# Mutations in a minibinder against protein-L-isoD(D-D) O-methyltransferase

The target is protein-L-isoD(D-D) O-methyltransferase from Bacillaceae.

Target sequence: MSFLDCSLGLGSDSIVASFIVGESGSVTGIEARPELAYLVKTGLKEWDSGIEAINKAMDKIEVLQGYSLEFLEAKEDNSVDCVYFDPMFDESILESDGIRGLTHFAVYDGLSQELIEHAYRVARKRVVLKDHFRSSRFDDFGFEVYRRKTAKFHFGVIEKE

Starting binder sequence: LFPVFVLLVMALRNREEFIEYLMEMHRILTGTDDGEDEIESLVDEMEKIINSNPPLKKAVEKAVKEIEKAEQ

Predicted complex (target, then binder):
């Protein structure tokens, strides 16, 4: 199982994915902000969590600095099992750099039709979106949502094939 | 903000919700509902780390409070 995290951020979701796919799987995370990409890459390789399973999961993650659209455009059709997005994290980071949190539930349109079309092309199995439970992005881009009890965030999936 | 710290915060905030998140991710990635024992064991280890380190526990609890405040 190959997993591509197009919005790596701090890397929490990629750690979970890396734990799940195990030693035979692969996880790559893309982060556009060069300072954050460097810090997270270094932390994933060097930090001792105190939990062996998490240390192994962290060590296995590959971090790429750059824009996910450019990476997806360069990738071949059906070359990655799962392509993953979490746009809410990127929106939070942008808001915290001295800008007031005026957009708590506002949609920052970090996803585009072009981005999702390339993600679908590159994906072998599915495209996955983690977003706020009220997000319009699930419907806007055709994700099927797996709604849960009181979770603040949902997963949406576009199954391929 | 360290990525493991974020996971610890999620686990302390609501164990059941965090396990559901991990199980859903597992289902999406593997197509199966197995792995619950491994996931529960991981969460148990995370709770053990938090509870064995009072300064860490305090930091995690503070972060949970700040997140709940921001969601209002």
């Amino acid at each position: 199982m190959s997993f591509l995290d197009c919005s790596l951020g701090l890397g929490s979701d990629s750690i979970v994915a890396s734990f799940i796919v195990g030693e035979s799987g692969s996880v790559t995370g893309i982060e556009a902000r060069p300072e954050l990409a460097y810090l997270v890459k270094t932390g994933l390789k060097e930090w001792d969590s105190g939990i062996e399973a998490i240390n192994k999961a962290m060590d296995k993650i590959e971090v790429l600095q750059g824009y996910s659209l450019e990476f997806l455009e360069a990738k071949e059709d059906n070359s990655v099992d799962c392509v993953y997005f979490d746009p809410m994290f990127d929106e939070s980071i942008l808001e915290s750099d001295g800008i007031r949190g005026l957009t708590h539930f506002a949609v920052y349109d970090g996803l585009s039709q072009e981005l999702i079309e390339h993600a679908y092309r590159v994906a072998r199995k599915r495209v996955v979106l983690k977003d706020h439970f009220r997000s319009s992005r699930f419907d806007d881009f055709g994700f099927e949502v797996y709604r849960r009890k009181t979770a603040k965030f949902h997963f949406g999936v576009i199954e391929k094939e | 903000l360290f990525p493991v710290f974020v996971l610890l915060v999620m686990a302390l905030r609501n164990r059941e919700e965090f396990i559901e998140y991990l199980m859903e991710m597992h289902r999406i990635l593997t197509g199966t509902d197995d792995g619950e024992d491994e996931i529960e064991s991981l969460v148990d280890e995370m709770e053990k780390i938090i509870n064995s380190n009072p300064p860490l526990k305090k930091a995690v609890e503070k972060a949970v409070k700040e997140i709940e405040k921001a969601e209002q």

All structures and effects described here come from computation, not from experiment.

## Leu29 to Met, Glu45 to Arg, Ala70 to Val

Compared with the starting binder, the design carrying Leu29 to Met, Glu45 to Arg and Ala70 to Val shows a loss of predicted affinity. Leu29, in binder helix 2, sits among target Phe3, Ala17, Ile20 and Cys82. Methionine reaches target Met1 and Arg126 but leaves Cys82, so branched leucine may fit better. Binder position 45 still meets target Ile51, and position 70 makes no lasting contact.

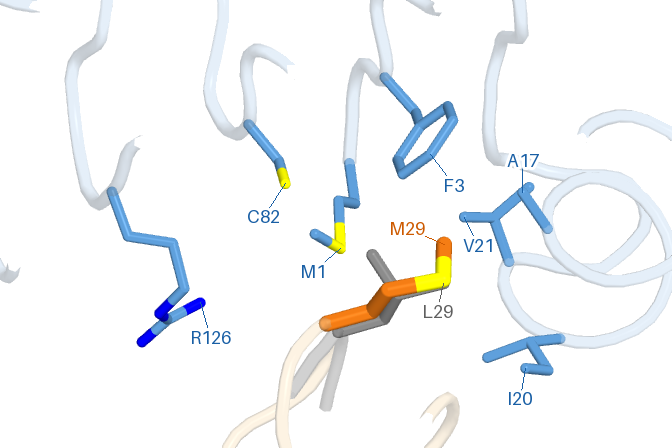
Leu29 to Met, with the old side chain gray, the new one orange, and target residues including Phe3, Ile20 and Cys82 blue. In every panel, a dashed line is a polar contact in that particular model; some don't hold up in repeat predictions, and the text doesn't count them.

## Leu7 to Tyr, Glu24 to Trp, Glu71 to Trp

According to the structural model, Leu7 to Tyr, Glu24 to Trp and Glu71 to Trp greatly decrease binding. Tyr7, in binder helix 1, adds hydrogen bonds to the target backbone, Trp24 reaches target Tyr146, and Trp71 remains peripheral. However, binder Met25 loses target Ile20 and Tyr84, suggesting that the added bulk unseats helix 2.

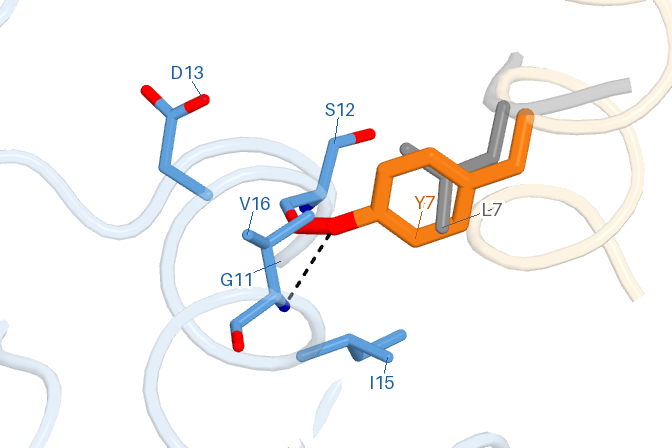
Leu7 to Tyr beside target Ser12, Ile15 and Val16.

## Tyr21 to Lys, Glu24 to Tyr, Leu42 to Met

For Tyr21 to Lys, Glu24 to Tyr and Leu42 to Met, the computed verdict is a large loss. Originally, binder Tyr21 hydrogen-bonds to target Asp13 and, like Glu24, rests on target Phe155, while Leu42 in binder helix 3 covers target Phe19 and Ile54. The mutant cannot be placed reliably, so removal of the ring at position 21 is only one possible cause.

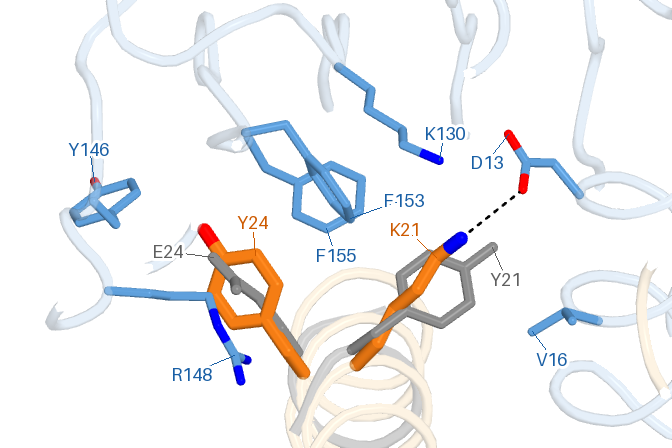
Tyr21 to Lys and Glu24 to Tyr, with target Asp13, Arg148 and Phe155.

## Glu20 to Lys, Glu24 to Tyr, Met46 to Leu

Glu20 to Lys, Glu24 to Tyr and Met46 to Leu have a predicted consequence for complex formation: a loss. Binder Tyr24 keeps target Phe155 but gives up Arg148, whose charge complements the original glutamate. Binder Lys20 finds no stable partner, and Leu46 retains target Ile51. Removing acidic side chains near a basic stretch of the target may contribute.

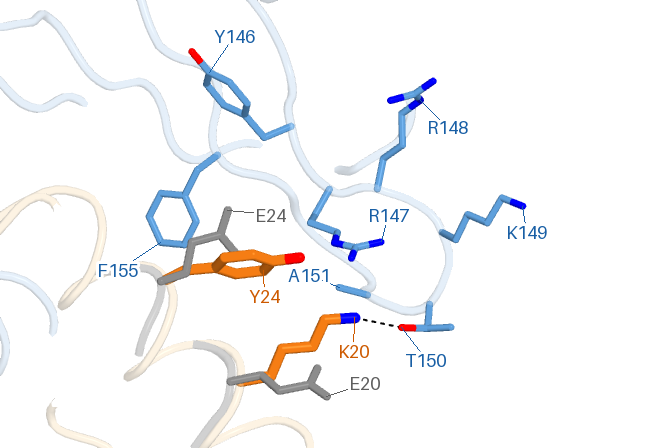
Glu24 to Tyr and Glu20 to Lys near target Arg148, Lys149 and Phe155.

## Met25 to Tyr, Glu45 to Ile

It seems from the model that Met25 to Tyr and Glu45 to Ile are strongly unfavorable to binding. Binder Met25 lies against target Val16, Ile20, Tyr84 and Phe155. Tyrosine adds target Phe3 and a hydrogen bond to the Asp13 backbone, but binder Tyr21 loses target Val16 and binder Leu29 loses target Cys82. The rigid ring may displace its neighbors. Binder Ile45 keeps target Ile51, which binder Met46 loses.

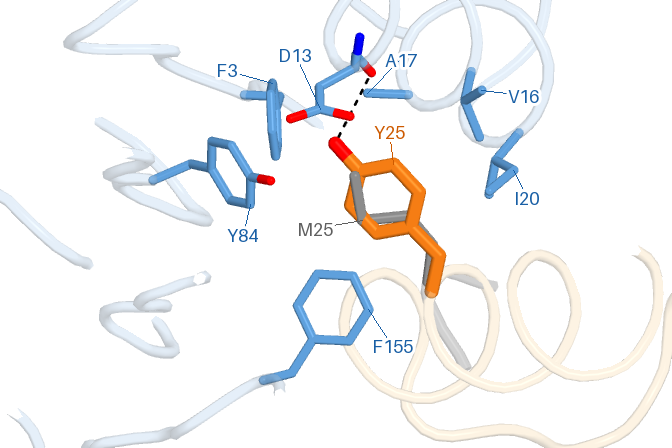
Met25 to Tyr among target Phe3, Asp13, Tyr84 and Phe155.

## Ile28 to His, Leu29 to Gln, Ile49 to Thr

Against the best design so far, still the starting binder, Ile28 to His, Leu29 to Gln and Ile49 to Thr bring a large loss of predicted affinity. All three original residues meet nonpolar surfaces, with binder Ile28 lying on target Val128, Phe155 and Val157. No dependable complex emerges, plausibly because polar replacements are costly to bury there.

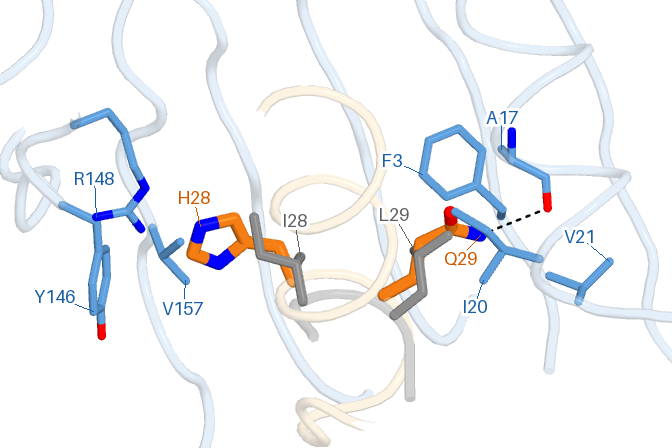
Leu29 to Gln and Ile28 to His, with target Phe3, Ile20 and Val157.

## Leu7 to Tyr, Leu22 to Ile

The model indicates that Leu7 to Tyr with Leu22 to Ile decreases binding. Binder Tyr7 again keeps leucine's partners and hydrogen-bonds to the backbone of target Ser12 and Val16, while binder Ile22 stays on target Val16. These contacts do not explain the loss, although both designs containing Tyr7 fare worse.

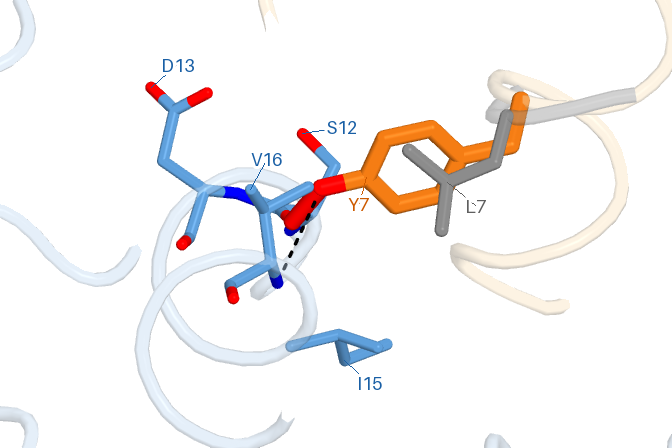
Leu7 to Tyr against target Ser12, Asp13, Ile15 and Val16.

## Glu17 to Pro, Arg27 to Gln, Leu42 to Val

The computed verdict on Glu17 to Pro, Arg27 to Gln and Leu42 to Val is a loss. Binder Gln27 removes a positive charge near target Arg148, which should relieve repulsion. That benefit may be outweighed by proline straining binder helix 2, or by the smaller Val42 covering target Phe19 and Ile54 less fully, though it still touches both.

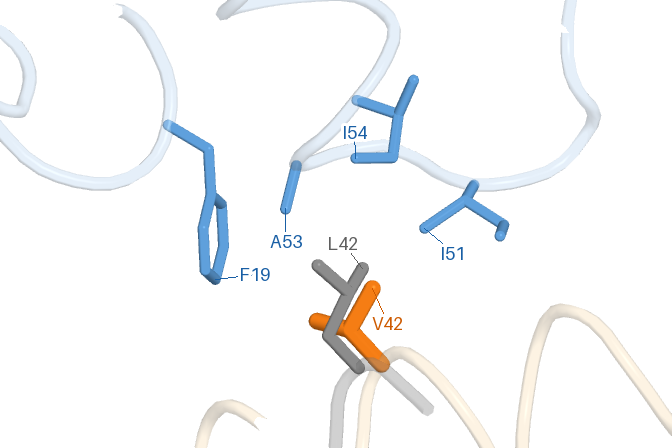
Leu42 to Val beside target Phe19 and Ile54.

## Met25 to Ile, Leu29 to Val

Met25 to Ile and Leu29 to Val carry a predicted cost for complex formation. Binder Ile25 no longer reaches target Tyr84, and binder Val29 falls short of target Cys82. Both replacements remain hydrophobic, which suggests that reaching these strand residues also takes sufficient length.

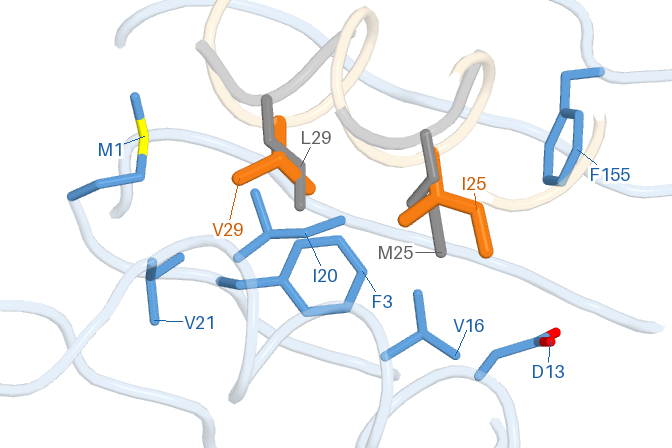
Leu29 to Val and Met25 to Ile near target Phe3, Val16, Ile20 and Phe155.

## Glu20 to Gln, Met25 to Trp, Ile49 to Gly

Glu20 to Gln, Met25 to Trp and Ile49 to Gly appear unfavorable to modelled binding. Binder Trp25 gains target Phe3, Asp13 and Ala17 but loses Ile20, and Gln20 stays unengaged. Without a side chain, binder position 49 only grazes target Gly50 and Ile51. The binder shifts, perhaps to accommodate the large indole.

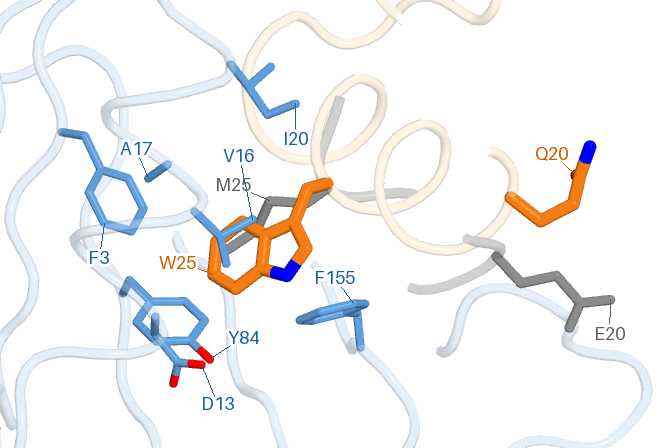
Met25 to Trp and Glu20 to Gln, with target Phe3, Ile20, Tyr84 and Phe155.

## His26 to Gln, Leu42 to Ala, Ile49 to Asp

Relative to the best design so far, the binder carrying His26 to Gln, Leu42 to Ala and Ile49 to Asp shows a large drop in predicted affinity. The original residues cover, respectively, target Ile20, the Phe19 and Ile54 patch, and the Ile51 loop. The mutant's placement is uncertain, but shrinking one hydrophobic side chain and charging another probably undermines the grip of helix 3.

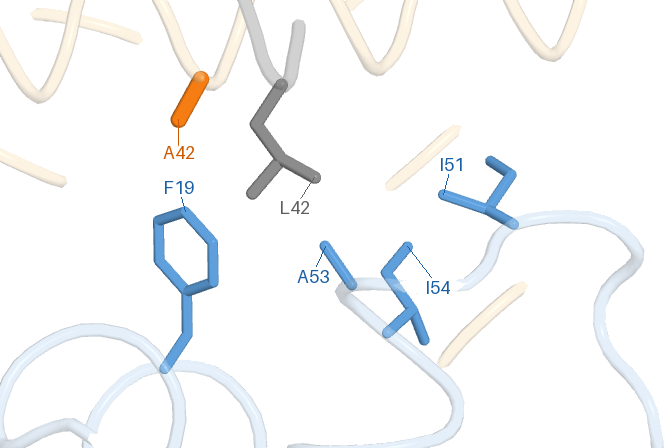
Leu42 to Ala, with target Phe19, Ile51 and Ile54.

## Glu45 to Phe, Ile49 to Val

According to the model, Glu45 to Phe with Ile49 to Val decreases binding, so the starting binder remains the best design so far. Binder Phe45 only brushes target Ile51, and Val49 keeps that residue but loses target Gly50. Farther away, binder Met25 and Ile28 also lose some packing, suggesting a disturbance beyond helix 3.

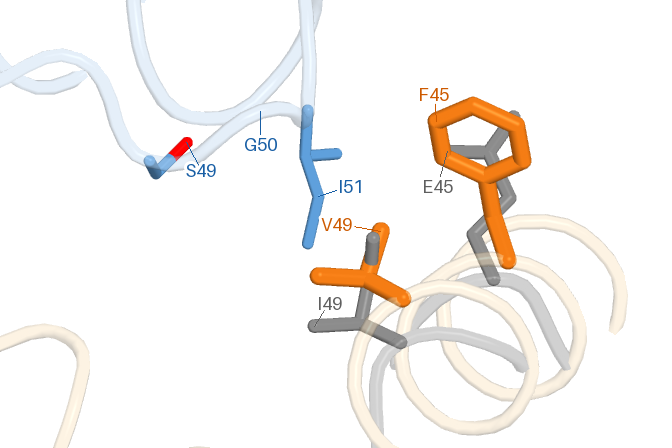
Ile49 to Val and Glu45 to Phe beside target Ser49, Gly50 and Ile51.

## Glu45 to Gln, Ile49 to Val

For Glu45 to Gln with Ile49 to Val, the computed verdict is a gain, and both mutations are carried forward. Like their predecessors, binder Gln45 touches target Ile51 and binder Val49 touches target Gly50 and Ile51, so contacts alone do not explain the improvement. The preceding design differs only at position 45, making glutamine preferable to phenylalanine there. A flexible, neutral side chain may suit the edge of this nonpolar patch, but neither mutation can claim the gain over the start alone.

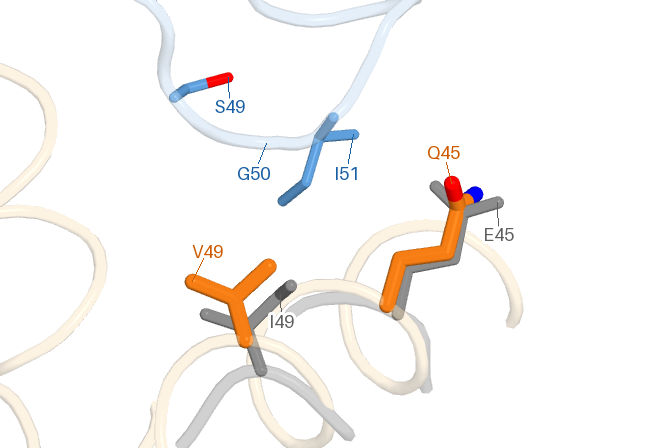
Ile49 to Val and Glu45 to Gln beside target Ser49, Gly50 and Ile51.

## Val4 to Lys, Tyr21 to Leu

Placed in the new best design so far, Val4 to Lys and Tyr21 to Leu seem highly unfavorable to predicted binding. Lys4, in binder helix 1, hydrogen-bonds to the backbone of target Ser49 but loses target Met58. Binder Leu21 retains only target Phe155, giving up Val16, Lys130, Phe153 and the hydrogen bond to Asp13. Both designs lacking Tyr21 fare far worse, which points to its importance without isolating it.

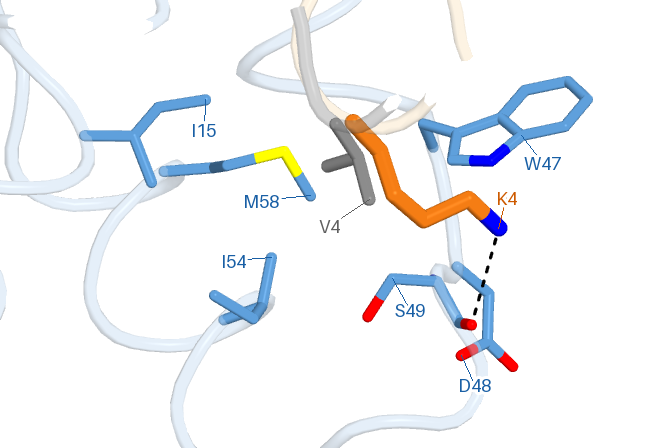
Val4 to Lys near target Trp47, Ser49 and Met58.

## Leu7 to Gln, Glu20 to Asp, Glu24 to Pro

Compared with the best design so far, the binder carrying Leu7 to Gln, Glu20 to Asp and Glu24 to Pro has much lower predicted affinity. Binder Gln7 trades packing against target Ile15 for a hydrogen bond to the Ser12 backbone. The salt bridge to target Arg148 passes from binder Glu24 to Asp20. Proline, which cannot donate a backbone hydrogen bond, may also destabilize helix 2.

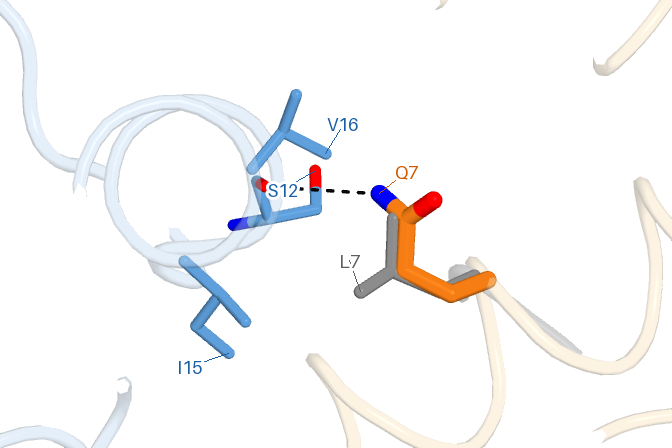
Leu7 to Gln beside target Ser12, Ile15 and Val16.

## Leu7 to Ile, Leu42 to Tyr

In the structural model, Leu7 to Ile and Leu42 to Tyr sharply decrease binding. Binder Ile7 keeps target Ser12 and Ile15. Binder Tyr42 holds target Phe19 but loses Ile54, and binder Gln45 parts from target Ile51. The ring may be too bulky for helix 3 to settle, though an effect of Ile7 cannot be excluded.

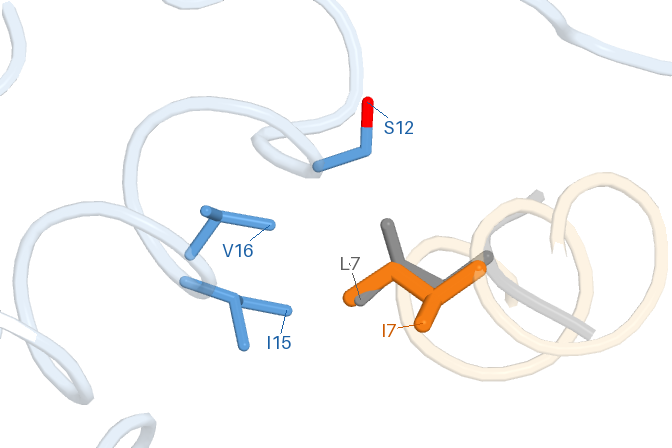
Leu7 to Ile beside target Ser12, Ile15 and Val16.

## Leu1 to Phe, Phe2 to Asp, Ala63 to Arg

The predicted consequence of Leu1 to Phe, Phe2 to Asp and Ala63 to Arg for complex formation is a gain, and all three are kept. The binder's first two residues previously had no stable partners. Now Phe1 lies against target Leu10, Leu39 and Val40, and Asp2 hydrogen-bonds to target Trp47. Binder Pro3 moves from target Leu10 and Gly11 onto Gly43, Trp47 and Met58. Arg63, in binder helix 4, makes no lasting contact, so the newly anchored N-terminal loop is the likelier explanation.

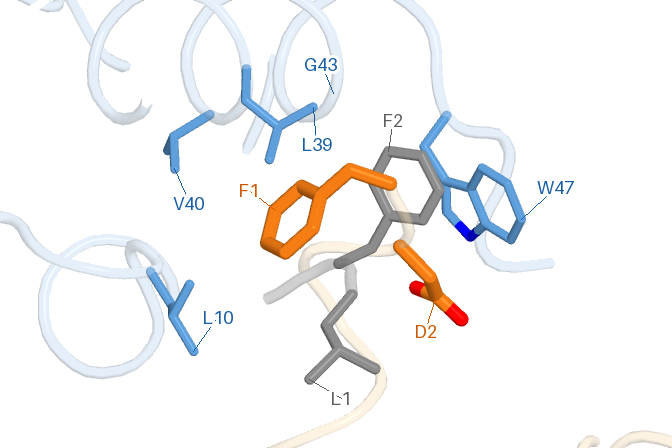
Leu1 to Phe and Phe2 to Asp near target Leu10, Leu39, Val40 and Trp47, with the old binder superimposed on the new pose.

## The resulting design

The best design overall combines Leu1 to Phe, Phe2 to Asp, Glu45 to Gln, Ile49 to Val and Ala63 to Arg. It is predicted to bind far better than the start, and its interface is modelled with confidence.

Final sequence: FDPVFVLLVMALRNREEFIEYLMEMHRILTGTDDGEDEIESLVDQMEKVINSNPPLKKAVEKRVKEIEKAEQ

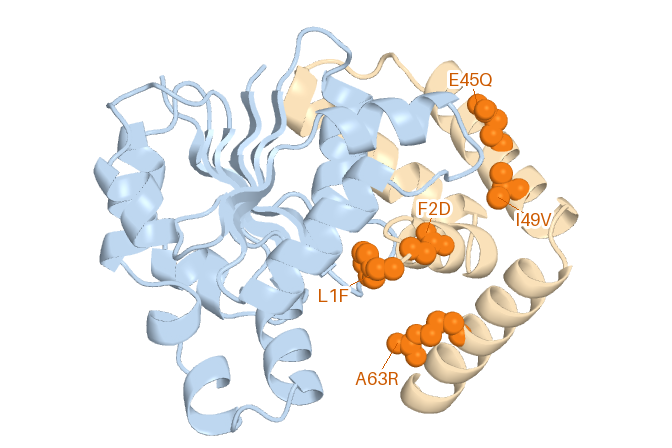
The final complex, with the target pale blue, the binder pale orange, and side chains that differ from the start as orange spheres.

## What this target wants from a binder

The predictions favor a closely fitted hydrophobic face on binder helix 2. Tyr21 supplies a ring for target Phe155 and a hydrogen bond to target Asp13. Flexible Met25 and aliphatic Ile28 and Leu29 cover the target surface around Val16, Ile20, Cys82 and Val128. Glutamates at binder positions 20 and 24 may complement target Arg148 and Lys149.

On helix 3, the favored set is Leu42 against target Phe19 and Ile54, with Gln45, Met46 and Val49 around target Ile51. At the binder's N-terminus, it is an aromatic residue at position 1, a hydrogen-bond acceptor at position 2, and nonpolar Pro3, Val4 and Leu7.

The predictions disfavor designs with large rings at binder positions 7, 25, 42 or 45, shortened side chains at 25, 29 or 42, polar replacements for the hydrophobic contacts, or proline in helix 2. Added hydrogen bonds do not rescue designs that disturb this packing. Because the mutations come in groups, most preferences at single positions remain inferences.